# Fitting an antibody to a helix-turn-helix protein

The surface this antibody covers runs from a helix bearing arginines, a phenylalanine and an aspartate, through a short loop, and onto the helices beyond. It belongs to an HTH cro/C1-type domain-containing protein.

The target sequence is: MAKMKIKIDNNIRRLRFDHNEMTQQALAKKVGASRQTINNVESGKYYPSLELAFLIAEALGSNIEEVFTHEKDKVEQ

The starting antibody Fv is: VH: QVQLVQSGAEVKKPGSSVKVSCKASGYTFTDDPMSWVRQAPGQGLEWIGGINPATGTANYNAKFQGRVTITVDKSTTTAYMELSSLRSEDTAVYFCARGKKVGDYTLWDVWGQGTTVTVSS VL: DIQMTQSPSSLSASVGDRVTITCKASQSIDDYLAWYQQKPGKAPKFLIYAASKLASGVPDRFSGSGSGTDFTLTISSLQPEDFATYFCQQLYSGPWTFGQGTKLEIK

Binder residues are marked heavy or light and numbered sequentially along each chain. All structures and outcomes here come from computation, not from experiment. Each trial makes one substitution in the baseline, the best design so far.

## The edges of the site

Heavy P33 rests against the target's F17. What does P to L at position 33 do?

Predicted affinity is about the same, so proline stays. Leucine meets the same ring, suggesting that either nonpolar side chain can serve.

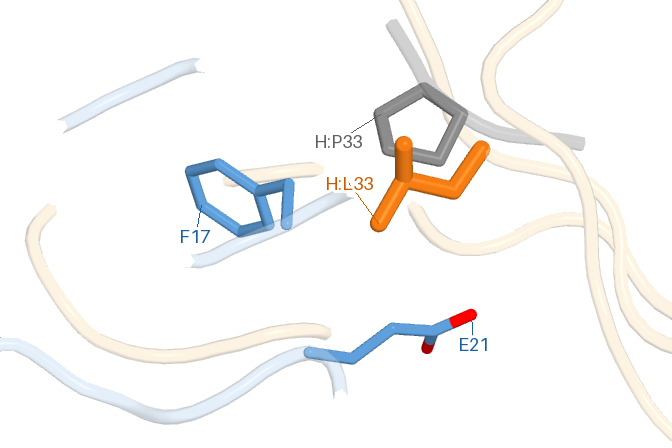
Heavy P to L at position 33, with the old side chain gray, the new one orange, and target F17 and E21 blue. The close-ups each come from a single predicted structure, whose polar contacts are dashed; a bond that most other predictions lack is treated as absent in the text.

Light S28 only grazes the target's K29. What comes of S to E at position 28?

By the model, binding is about as likely as before, and serine stays. Despite its opposite charge, glutamate makes no lasting contact with K29 or any other target residue.

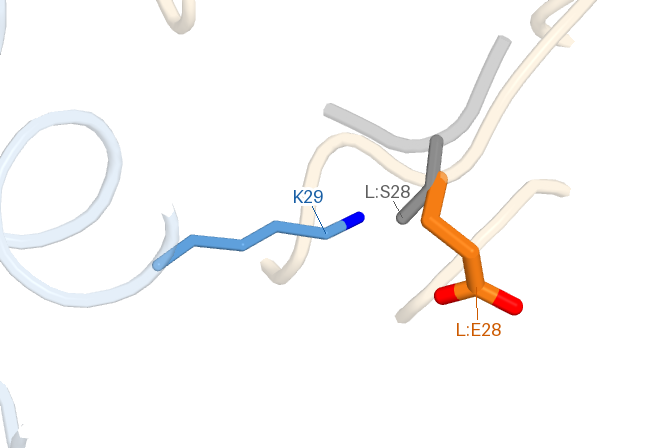
Light S to E at position 28, with target K29.

Heavy T57 lies against the target's D18. How does T to R at position 57 fare?

It is predicted to strengthen binding and joins the baseline. Arginine forms a salt bridge with D18 and also leans on the target's R14. The added contact probably outweighs the repulsion between the arginines.

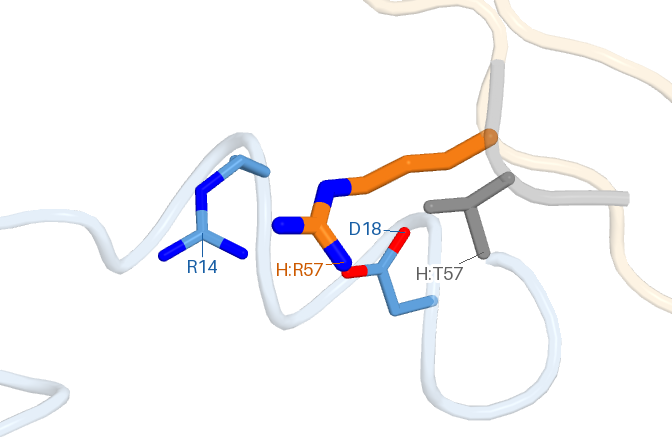
Heavy T to R at position 57, with target R14 and D18.

## The third loops of both chains

Light W96, in CDR-L3, touches the target's E21 and hydrogen-bonds to it. What follows from W to F at position 96?

Predicted affinity rises, and phenylalanine is carried forward. It still touches E21 but loses the hydrogen bond, so the contacts do not explain the gain. Tryptophan may simply be too bulky here.

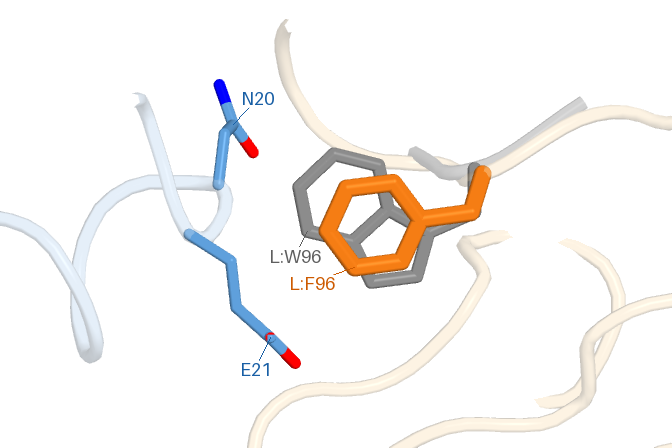
Light W to F at position 96, with target N20 and E21.

Light G94 shares a backbone-to-backbone hydrogen bond with the target's N20. What happens with G to N at position 94?

The design is far less likely to bind, by the model, so glycine stays. The backbone bond disappears, and among other shifts heavy R57 loses its salt bridge. Glycine probably permits a loop shape that asparagine disturbs.

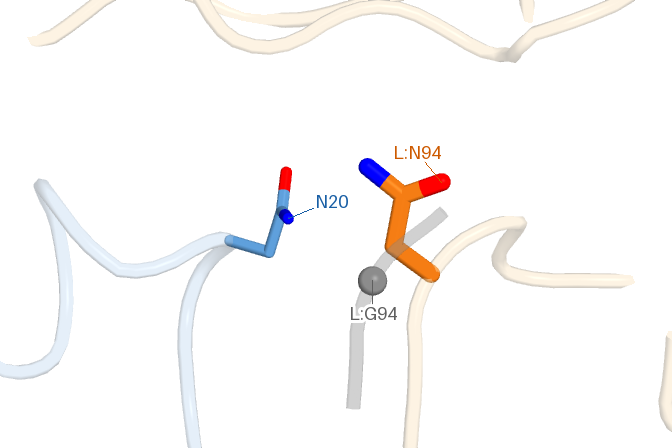
Light G to N at position 94, with target N20.

Heavy K101, in CDR-H3, has no consistent target contact in the baseline. What does K to W at position 101 bring?

Predicted affinity falls sharply, and lysine stays. Tryptophan reaches the target's R13 and F17, and heavy D104 gains salt bridges. However, heavy N59 lets go of target E21, and heavy D104 of target T23. The large ring may shift the whole fit at a cost the new contacts cannot repay.

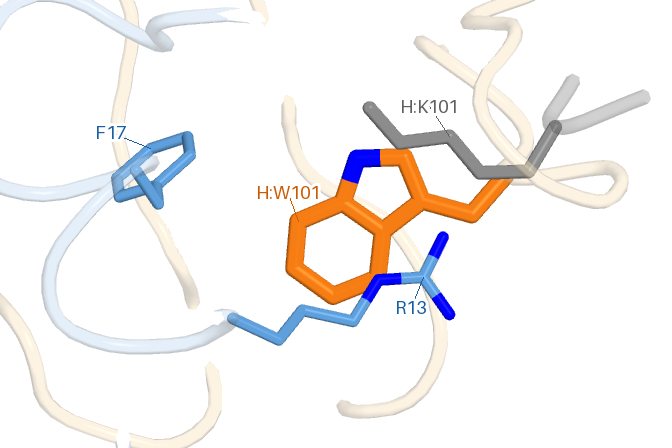
Heavy K to W at position 101, with target R13 and F17.

Heavy D104 nestles against the target's T23, Q24 and R35 and hydrogen-bonds to the backbone of Q24 and Q25. What about D to P at position 104?

This is expected to hurt greatly and is not kept. The model cannot place the binder reliably, so the new contacts are unknown. Aspartate suits the exposed backbone amides at the start of a helix, and proline's inability to bond with them is a likely cause.

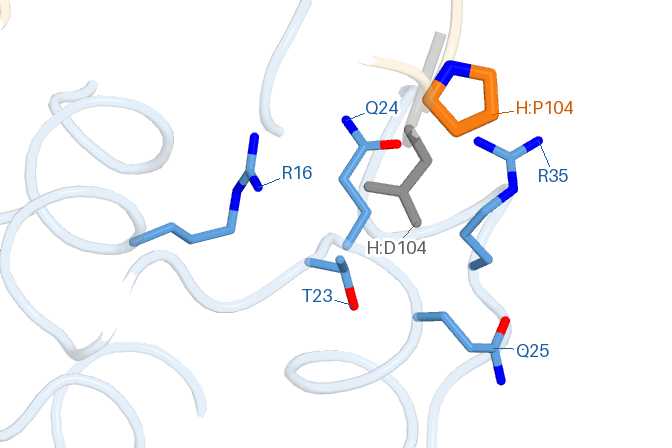
Heavy D to P at position 104, with target R16, T23, Q24, Q25 and R35.

## Around the target's connecting loop

Light Y92 hydrogen-bonds through its backbone to the target's T23 and lies against Q25 and A26. Where does Y to H at position 92 lead?

Predicted affinity is much lower, so tyrosine remains. No dependable arrangement of the complex emerges. The smaller, more polar ring may cover the helix too poorly to hold the backbone bonds in place.

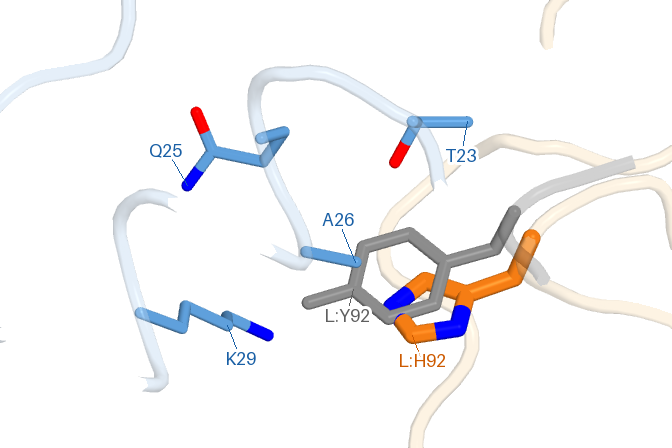
Light Y to H at position 92, with target T23, Q25, A26 and K29.

Light F96 sits against the target's E21. What is the effect of F to N at position 96?

Predicted affinity hardly moves, and phenylalanine stays. Asparagine only brushes E21, and heavy N59 loses its hold on that residue. An aromatic ring seems unnecessary here.

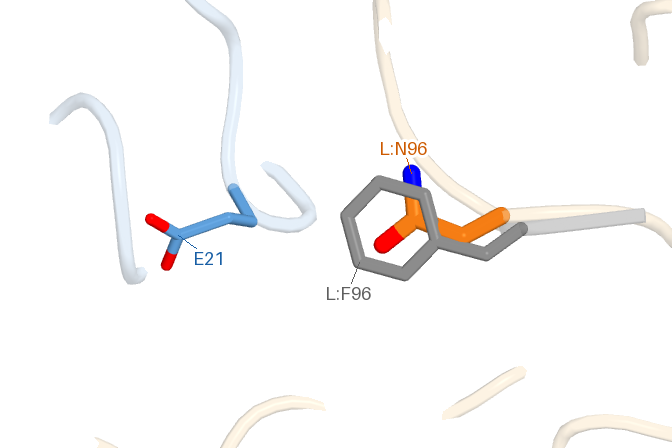
Light F to N at position 96, with target E21.

Light Y32, in CDR-L1, covers the target's T23 and Q25. How does Y to L at position 32 turn out?

It is predicted to weaken binding greatly and is set aside. The modelled placement is too uncertain to read contacts from. Branched leucine may be a poor substitute for a flat ring on this polar surface.

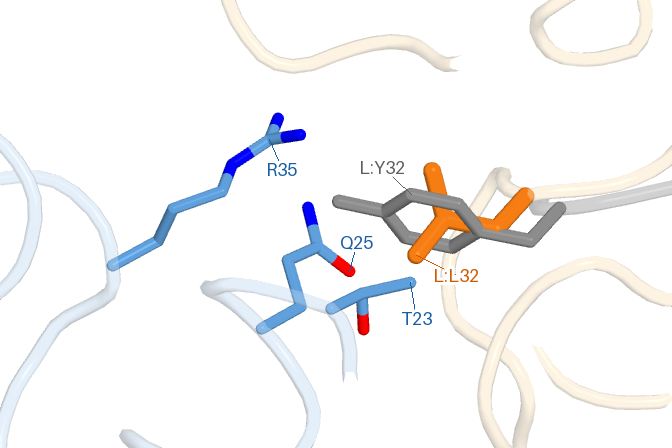
Light Y to L at position 32, with target T23, Q25 and R35.

Heavy G50, in CDR-H2, scarcely reaches the target's F17 and E21. What does G to L at position 50 change?

By the model, binding becomes far less likely, and glycine is retained. Leucine presses on both residues, while heavy N59 loses its contacts with E21. The side chain probably crowds a tight space.

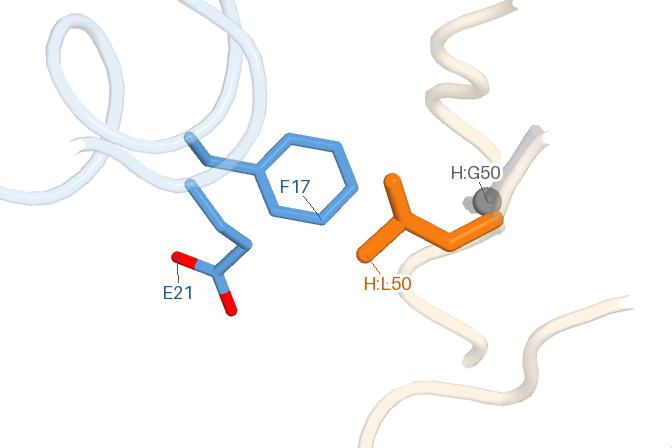
Heavy G to L at position 50, with target F17 and E21.

Light S93 touches the target's M22. What results from S to I at position 93?

Predicted affinity is much higher, and isoleucine enters the baseline. It keeps the M22 contact and extends to the target's N20 and A26. Its branched, nonpolar side chain likely fills a patch that serine leaves partly open.

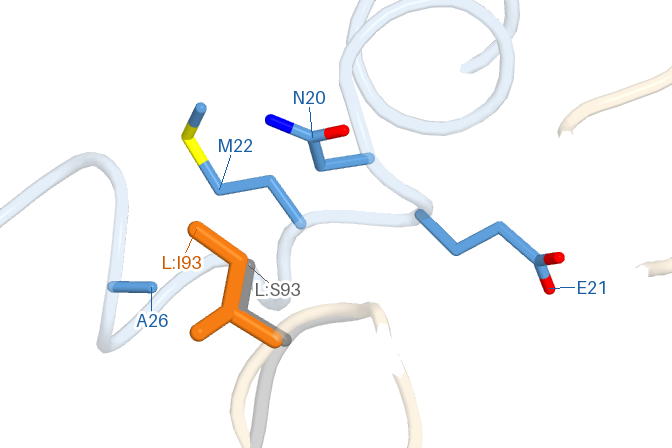
Light S to I at position 93, with target N20, E21, M22 and A26.

Heavy G50 still makes only glancing contact with the target's F17 and E21. How about G to H at position 50?

Predicted affinity falls steeply, so glycine stays. Histidine meets both residues and heavy K101 gains a salt bridge to E21, but heavy N59 loses its hydrogen bond there. Since leucine fares similarly, bulk is the likely problem.

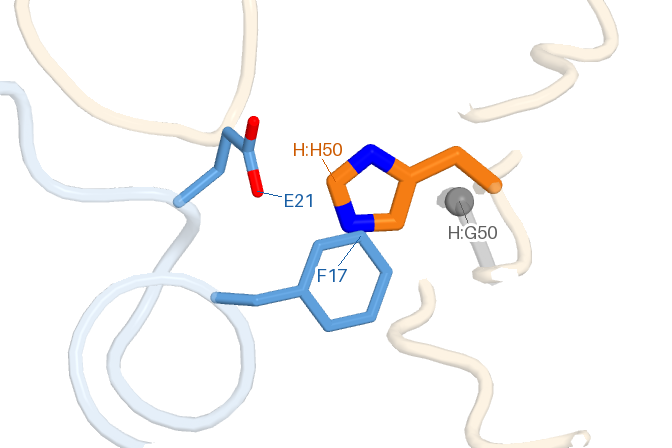
Heavy G to H at position 50, with target F17 and E21.

Light Y32 still lies across the target's T23 and Q25. What does Y to N at position 32 do?

It is expected to hurt badly and is dropped. Asparagine just skims T23, and heavy D104 loses both its T23 contact and its bond to the Q25 backbone. The tyrosine ring may support its neighbors as well as cover the target.

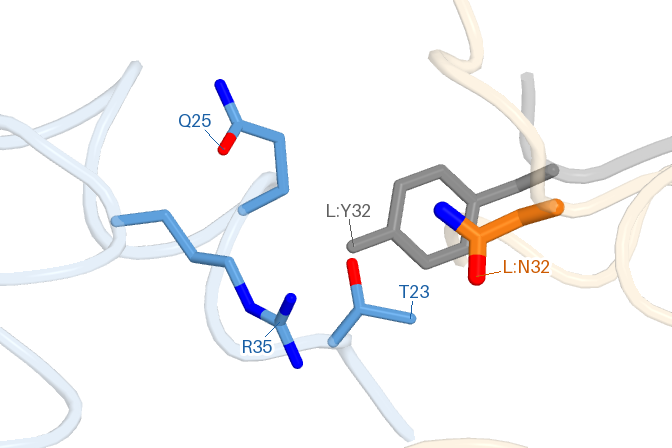
Light Y to N at position 32, with target T23, Q25 and R35.

Light F96 rests on the target's acidic E21. What comes of F to R at position 96?

Predicted affinity is essentially unchanged, and the baseline keeps phenylalanine. Arginine forms a salt bridge with E21 and hydrogen-bonds to its backbone. The cost of stripping water from the charges may cancel that gain.

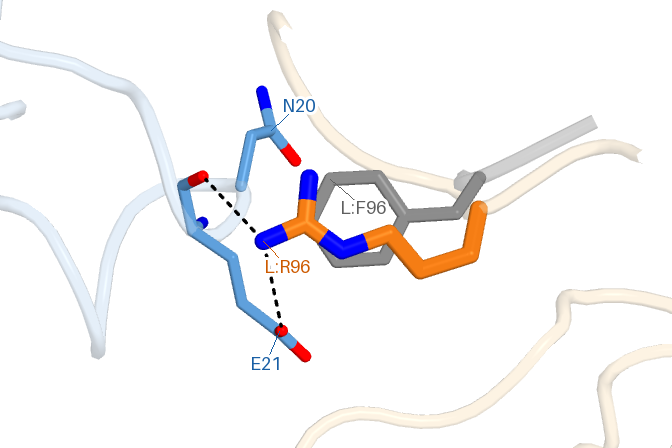
Light F to R at position 96, with target N20 and E21.

## The whole interface

The best design combines heavy T to R at position 57, light W to F at position 96 and light S to I at position 93. Its predicted affinity is far higher than the starting design's, and its interface is modelled with confidence.

Its sequence is: VH: QVQLVQSGAEVKKPGSSVKVSCKASGYTFTDDPMSWVRQAPGQGLEWIGGINPATGRANYNAKFQGRVTITVDKSTTTAYMELSSLRSEDTAVYFCARGKKVGDYTLWDVWGQGTTVTVSS VL: DIQMTQSPSSLSASVGDRVTITCKASQSIDDYLAWYQQKPGKAPKFLIYAASKLASGVPDRFSGSGSGTDFTLTISSLQPEDFATYFCQQLYIGPFTFGQGTKLEIK

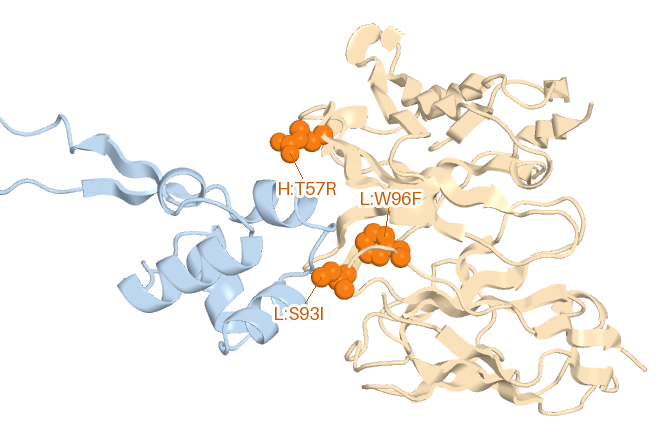
The final complex, with the target pale blue, the binder pale orange, and side chains that differ from the start as orange spheres.

The predictions favor a binder that grips the target's connecting loop and the start of the next helix. That means aspartate at heavy 104 for the backbone of target Q24 and Q25, tyrosines at light 32 and 92 around target T23 and Q25, and nonpolar isoleucine at light 93 against target M22 and A26. On the preceding helix, they favor arginine at heavy 57 opposite target D18.

Light 96 is more permissive, with phenylalanine, asparagine and arginine comparable and tryptophan less favored. The predictions argue against replacing the glycines at heavy 50 and light 94, or placing tryptophan at heavy 101. Added contact appears to help only where there is room for it.